# Side chain by side chain: a minibinder against a thioesterase domain

The target is a thioesterase domain-containing protein from Pseudomonadota: MSKDFEQISIKPGFMKHNGGVLFRSISETEYEFKSIVNENHLNAAGITHGGYLSALVDAGAGTAAHRAAENAPCVTISLDLKFIGTTKVGDEIIGFTKIQKKTNTLVFLICHLQCKNKIIATASGVWKILKIKPSDLGPGG

The starting design is an 86-residue minibinder: MTKKEKLEKKFEEVENELAKWQGSSLSSVKEKFREMGDTKEGIEDMKEIIEQKIEQLPHYLKVSGGKDEDFKKLEKKRKELLKDLN

A model of the two together, with the target as the first chain:
């Protein structure tokens, strides 16, 4: 019953530099991630940068794709987002990921970001399941 | 045109439709998408990716506040995009 979050995005790279991401598996097709907005995530207007939200979804939903692919290495092929609401420093963003379809080569998913139980972004994406060894991959997000 | 080139062009058309209603897209790996077309398996993957994007268009229109007339135009465009997908 306890479904604790674990730290992901801990290898050197963009997401570690931006504070990492907390992640958990809910079921075979449902995954969650979260992050707390800090000053490094802001745009010039003082609200959370869309680029950060995009990277957050790529890291969190990408980890879900990896898990859904039985921990095979995956790369992002396409990720489409629509920004709906704003967030600011101190806000907790929770991502909810649902695997829509998995083939031998692809993972299709949707993801919604929420803050204070309101949707702030929606996303859909596709990851390719790689046939190469994990050591051939660079740092993941 | 080859099947690969046709799908690459279709992908751009779908991306342009999505851009009308999106704030951001990470279709950052155009080179990776093009490389997929070098195999039979990759050609089928390209078709599935394009189909999924077409199926998502109404969702993005909805969350963007689209009106009935926008949905009518979108449905016509979706049928056009799917028909040429082969």
């Amino acid at each position: 019953m306890s479904k604790d979050f674990e730290q992901i995005s801990i290898k050197p790279g963009f997401m570690k530099h931006n504070g990492g991401v907390l992640f958990r598996s809910i079921s075979e097709t449902e995954y969650e991630f979260k992050s707390i907005v800090n000053e490094n995530h802001l745009n010039a207007a003082g609200i959370t940068h869309g680029g950060y939200l995009s990277a957050l979804v790529d890291a969190g939903a990408g980890t879900a794709a990896h898990r859904a692919a039985e921990n095979a290495p995956c790369v992002t092929i396409s990720l489409d987002l629509k920004f709906i609401g704003t967030t600011k420093v101190g806000d907790e963003i929770i991502g909810f990921t649902k695997i829509q379809k998995k083939t031998n080569t692809l993972v299709f998913l949707i993801c919604h970001l929420q803050c204070k139980n309101k949707i702030i972004a929606t996303a859909s994406g596709v990851w390719k399941i790689l046939k190469i060894k994990p050591s051939d991959l660079g740092p993941g997000g | 045109m080859t099947k690969k080139e046709k799908l690459e062009k279709k992908f751009e058309e779908v991306e342009n439709e999505l851009a009308k209603w999106q704030g951001s897209s990470l279709s950052s790996v155009k080179e990776k998408f093009r490389e997929m077309g070098d195999t039979k398996e990759g050609i089928e993957d390209m078709k599935e990716i394009i189909e999924q994007k077409i199926e998502q268009l109404p969702h993005y229109l909805k969350v963007s506040g689209g009106k009935d007339e926008d949905f009518k135009k979108l449905e016509k465009k979706r049928k056009e995009l799917l028909k040429d997908l082969n």

The site lies mostly on the target's β-strands. A short binder strand, beginning at G23, pairs with the backbone of target L79 and L81. The binder's third helix lies across a nonpolar patch formed by target L106, F108 and V126, and also reaches the charged target residues D80, K101 and K128.

All structures and binding outcomes here come from computation rather than measurement. Each mutant is compared with the parent sequence, meaning the best design so far. Residues belong to the binder unless marked as the target's.

## 1. L26->K

L26->K brings a large predicted loss. In the parent sequence, this strand residue hydrogen-bonds to target L79 through its backbone and rests against it. The mutant cannot be placed reliably, so the starting interface may depend on that nonpolar contact.

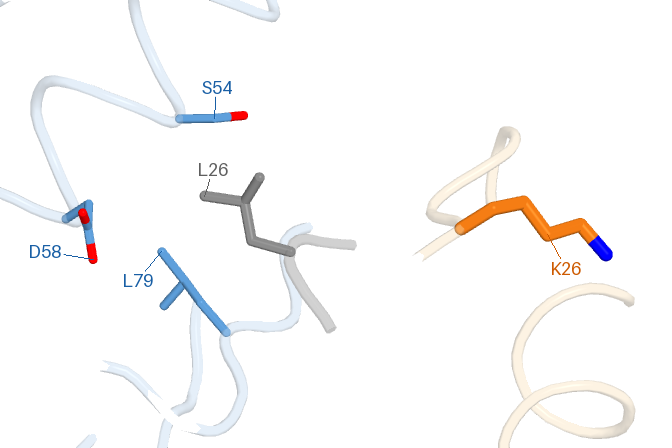
L26->K overlaid on the parent's pose near target S54, D58 and L79, with the old side chain gray, the new one orange and target residues blue. In every panel, a dashed line is a polar contact in that particular model; the text counts only contacts that most of the models share.

## 2. V29->I

V29->I is predicted to diminish binding. The valine, in the second helix, sits against target I77. Isoleucine adds just a methylene group, yet no convincing complex emerges, which suggests there is little spare room.

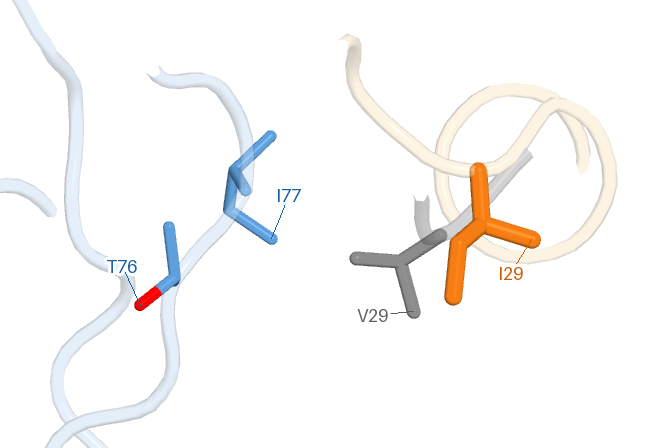
V29->I beside target T76 and I77.

## 3. D45->Q

With D45->Q, the modelled interface deteriorates sharply. This third-helix aspartate hydrogen-bonds to target T105, touches target L106 and forms a salt bridge with target K128. The mutant's placement is uncertain, plausibly because a neutral amide cannot replace the charge pairing.

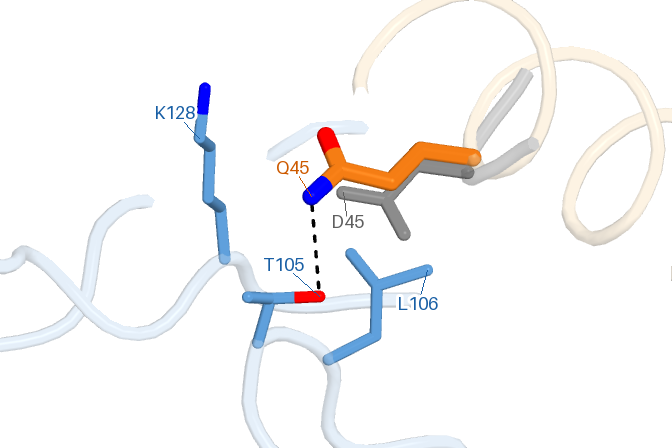
D45->Q among target T105, L106 and K128.

## 4. E48->I

E48->I is inferior by the score. It removes the carboxylate that links the third helix to target K101, and no dependable binding mode is found. A nonpolar group appears to be a poor trade for that salt bridge.

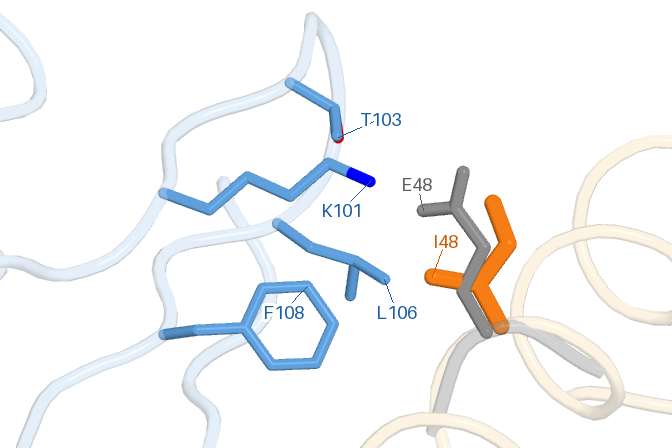
E48->I with target K101, T103, L106 and F108.

## 5. E48->D

E48->D gives a large predicted loss. The charge survives, but the mutant has no well-defined position on the target. Aspartate is a carbon shorter and may fall short of target K101, implying that reach matters as well as charge.

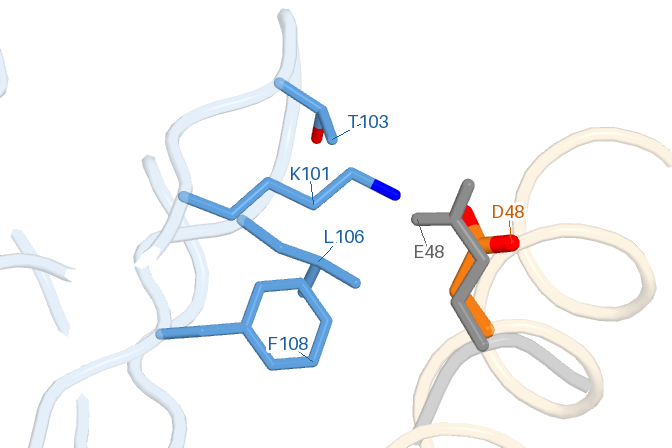
E48->D near target K101, T103, L106 and F108.

## 6. K53->R

K53->R is predicted to diminish binding greatly. From the third helix, the lysine hydrogen-bonds to target S78 and pairs with the charge of target D80. Arginine is also positive, but its broad, flat tip may fit this spot poorly, and the complex becomes uncertain.

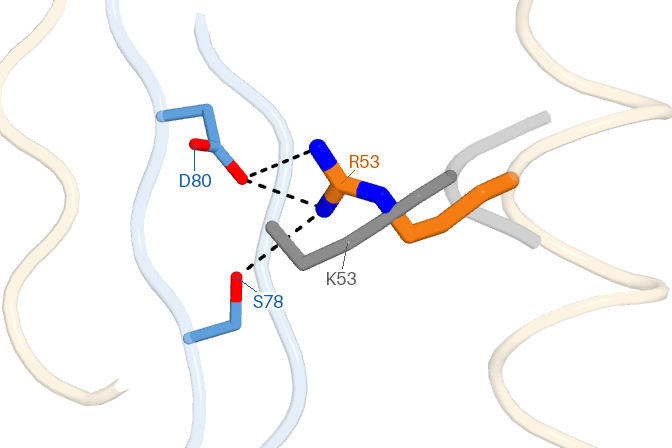
K53->R beside target S78 and D80.

## 7. K53->N

K53->N is far inferior by the score. There is no trustworthy structure to inspect, but a short, neutral asparagine cannot form the salt bridge to target D80 and probably struggles to reach target S78.

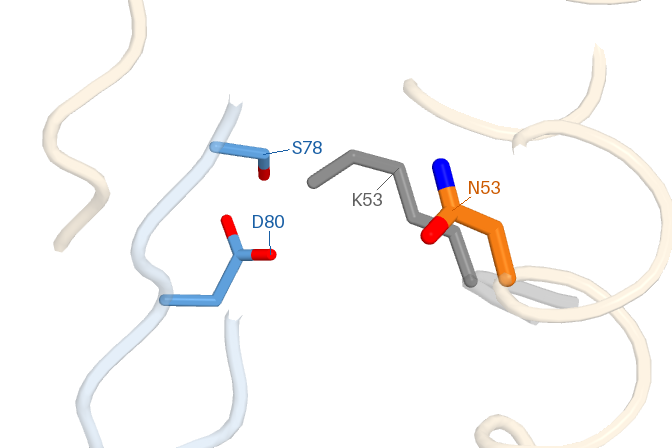
K53->N with target S78 and D80.

## 8. I49->Y

The modelled interface deteriorates badly with I49->Y. The third-helix isoleucine nestles against target L106 and V126. A long, rigid tyrosine with a polar tip probably crowds this patch, which would explain why the mutant does not dock convincingly.

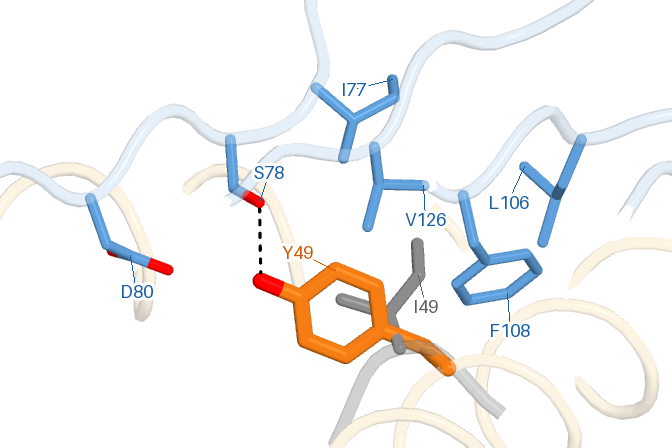
I49->Y amid target residues including L106, F108 and V126.

## 9. H59->S

H59->S produces a predicted loss. Farther along the third helix, the histidine leans on target T122 and hydrogen-bonds to it. Serine can make hydrogen bonds too, but may be too short here, and the binding mode is left unresolved.

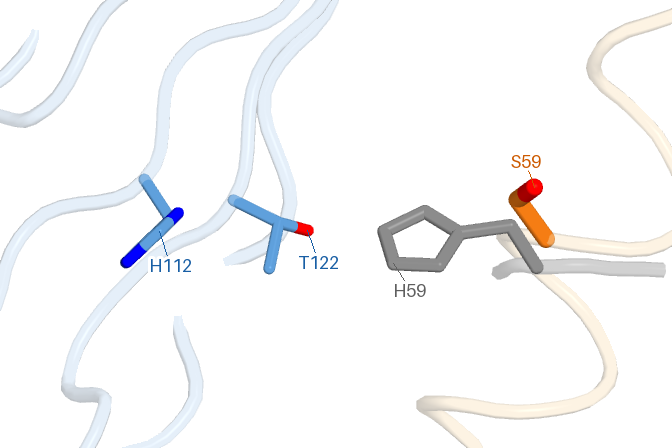
H59->S near target H112 and T122.

## 10. Q52->F

Q52->F is predicted to boost binding greatly. Glutamine at this third-helix position contacts target F108. Phenylalanine keeps that contact and extends to target Q100, S124 and V126. Its flat, hydrophobic ring likely covers this partly nonpolar surface better than an amide, which gives up favorable interactions with water when buried. This mutant becomes the parent sequence.

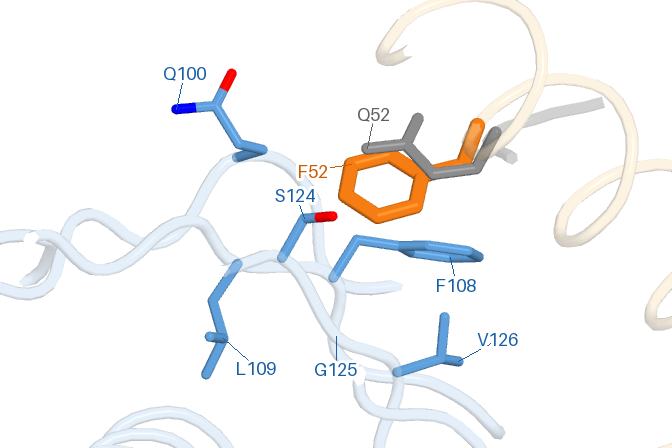
Q52->F with target residues including Q100, F108, S124 and V126.

## 11. L26->K/K32->Y

L26->K/K32->Y yields a predicted gain. Position 26 keeps its backbone hydrogen bond to target L79. In the second helix, K32 lay against target I77, whereas Y32 lies along target K128 and hydrogen-bonds to it. Elsewhere, V63 picks up contact with target I84.

L26->K alone was a large predicted loss in the starting design. Perhaps F52 or Y32 anchors the binder well enough to tolerate it, but neither new substitution is isolated in this background. Both carry forward.

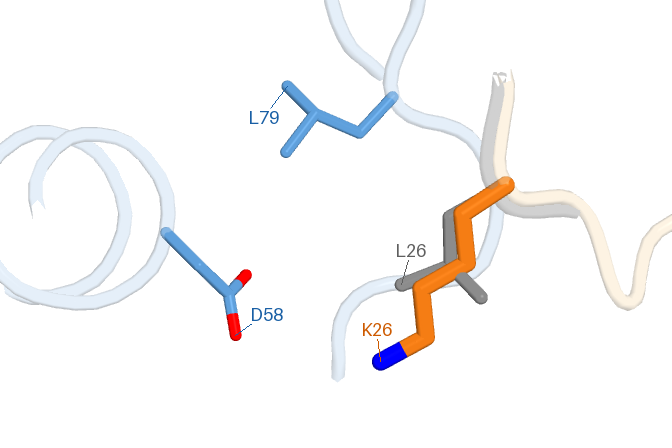
L26->K beside target D58 and L79.

## 12. W21->Y

W21->Y leaves predicted binding essentially unchanged. Either aromatic residue in the first helix makes a backbone hydrogen bond to target K82, which probably explains the indifference. Y60 adds contact with target S124, but the parent sequence stays.

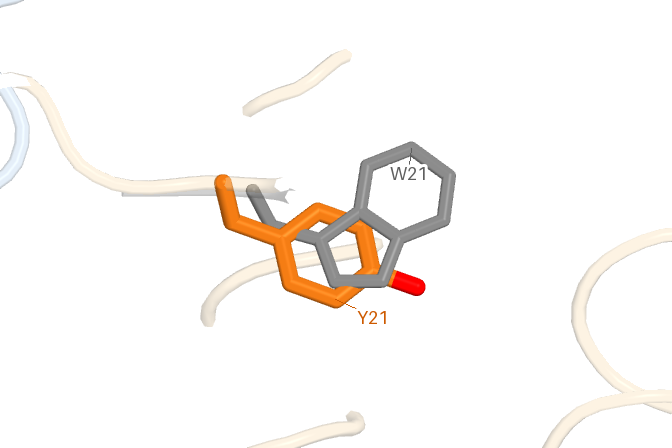
W21->Y, with no target residue close enough to be drawn.

## 13. S25->T

S25->T is about level with the parent sequence by the score. Both side chains offer a hydroxyl, and the strand's hydrogen bond to target D80 persists. The extra methyl seems to add nothing, and serine is retained.

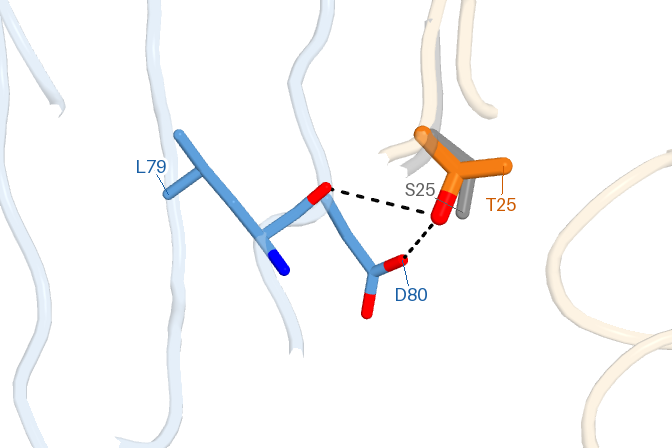
S25->T next to target L79 and D80.

## 14. K26->Q/S27->L

A large predicted loss follows K26->Q/S27->L. In the parent sequence, K26 pairs with the backbone of target L79, while S27 only grazes target I77 and S78. The mutant lacks a credible bound arrangement. The strand pairing may be disturbed, though either substitution could be responsible.

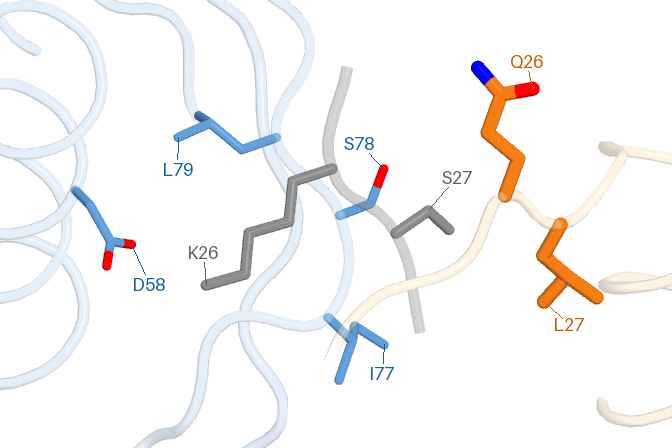
K26->Q/S27->L overlaid on the parent's pose near target D58, I77, S78 and L79.

## 15. L18->K/S27->Q

L18->K/S27->Q is predicted to diminish binding steeply. In the first helix, K18 turns a marginal contact with target D80 into a salt bridge. Q27, like serine, only brushes target I77 and S78.

Other contacts shift. V29 leaves target I77 as Y32 meets it, Q22 and E15 withdraw from target D80, and Y60 and S64 gain contact with target S124 and K82, respectively. These changes do not clearly explain the result, and they show that a new salt bridge is no guarantee of a predicted gain.

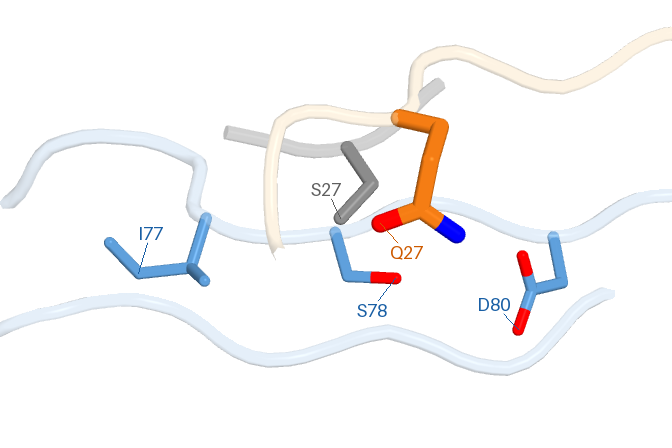
S27->Q near target I77, S78 and D80.

## 16. D45->E/K53->L

The modelled interface deteriorates with D45->E/K53->L. E45 preserves the interactions with target T105, L106 and K128, but L53 gives up the hydrogen bond to target S78 and the salt bridge to target D80. E41 also loses contact with target T105, while E15 no longer sits near the like charge of target D80. The missing lysine is the likelier cause, although the pair leaves that unproven.

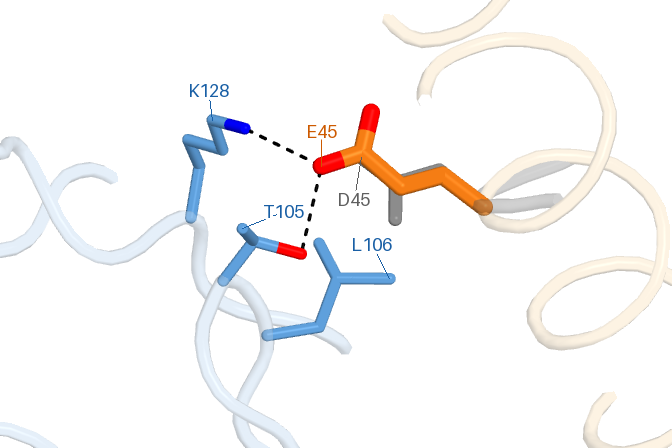
D45->E among target T105, L106 and K128.

## 17. L18->I/I49->V

By the score, L18->I/I49->V is far inferior. Position 18 remains at the fringe of target D80. I49 touches target L106 and F108 in the parent sequence, and the smaller valine reaches only the latter. Thinner hydrophobic coverage is a plausible cause, though the β-branched I18 could also unsettle the first helix.

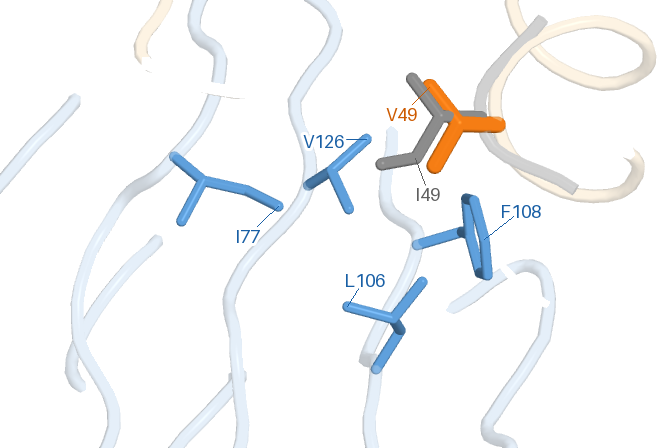
I49->V with target I77, L106, F108 and V126.

## 18. S24->M/S27->I

S24->M/S27->I leads to a large predicted loss. M24 retains the backbone pairing with target L81 and the contact with target F83, while I27 only skims target I77. S28 gains a hydrogen bond to the backbone of target I77, and V29 loses its contact with that residue. Bulkier strand residues may shift the neighboring helix, but the contacts alone do not account for so large a change.

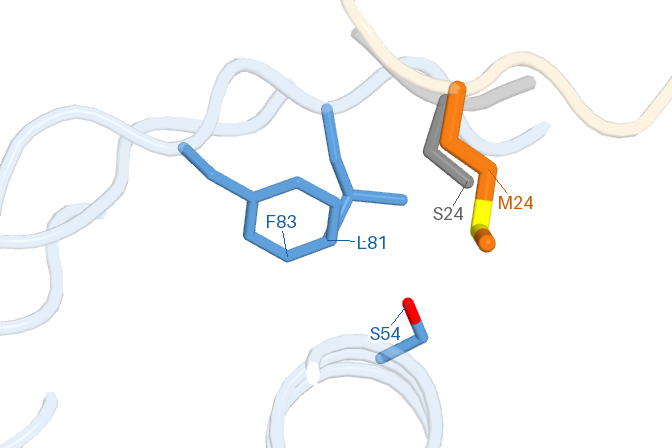
S24->M beside target S54, L81 and F83.

## 19. Q22->V

With Q22->V, the modelled interface improves. This loop glutamine rests against target D80, whereas valine makes only glancing contact with target D80, L81 and K82. No new interaction explains the result, though valine may restrain the loop leading into the strand. The substitution is kept.

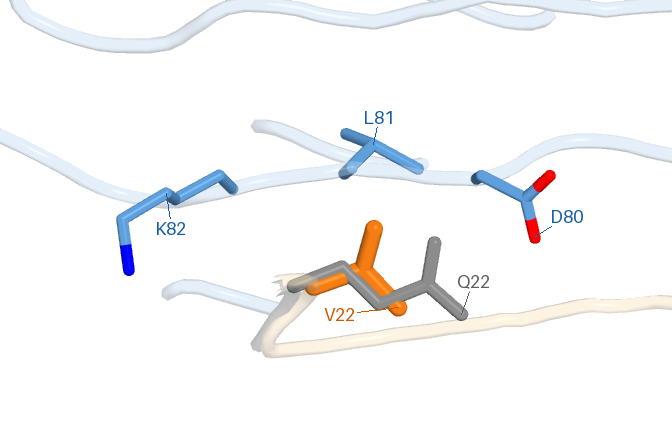
Q22->V near target D80, L81 and K82.

## What this target wants from a binder

The best design overall, far superior to the start by the score, carries Q22->V/L26->K/K32->Y/Q52->F: MTKKEKLEKKFEEVENELAKWVGSSKSSVKEYFREMGDTKEGIEDMKEIIEFKIEQLPHYLKVSGGKDEDFKKLEKKRKELLKDLN

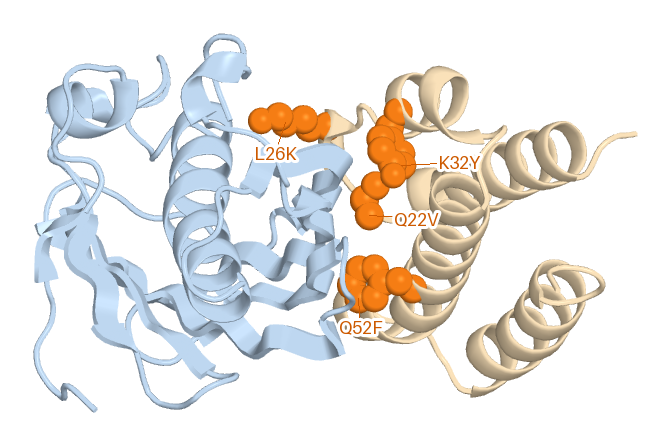
The final complex, with the target pale blue, the binder pale orange and side chains that differ from the start as orange spheres.

The predictions favor a binder that pairs its backbone with target I77, L79 and L81 and lays well-fitted hydrophobic side chains over target L106, F108 and V126. Phenylalanine at 52 gives the clearest predicted gain. Beside it, position 49 appears to need the intermediate size of isoleucine.

Around that core, the predictions favor charges with the right reach and shape: an acid at 45 for target K128, glutamate at 48 for target K101, and lysine at 53 for target D80. They also prefer valine at 22 and 29, and histidine at 59 against target T122. Y60 and V63 extend the interface over target K82, though neither is varied. K26 and Y32 are supported only as a pair, while positions 21 and 25 tolerate the conservative swaps tried.

On this computed evidence, avoid removing the third helix's salt bridges, resizing position 49 or assuming that any residue of the same charge will do. Be wary of bulk at 27 as well: every mutant that enlarges this serine shows a large predicted loss, although each also carries another substitution.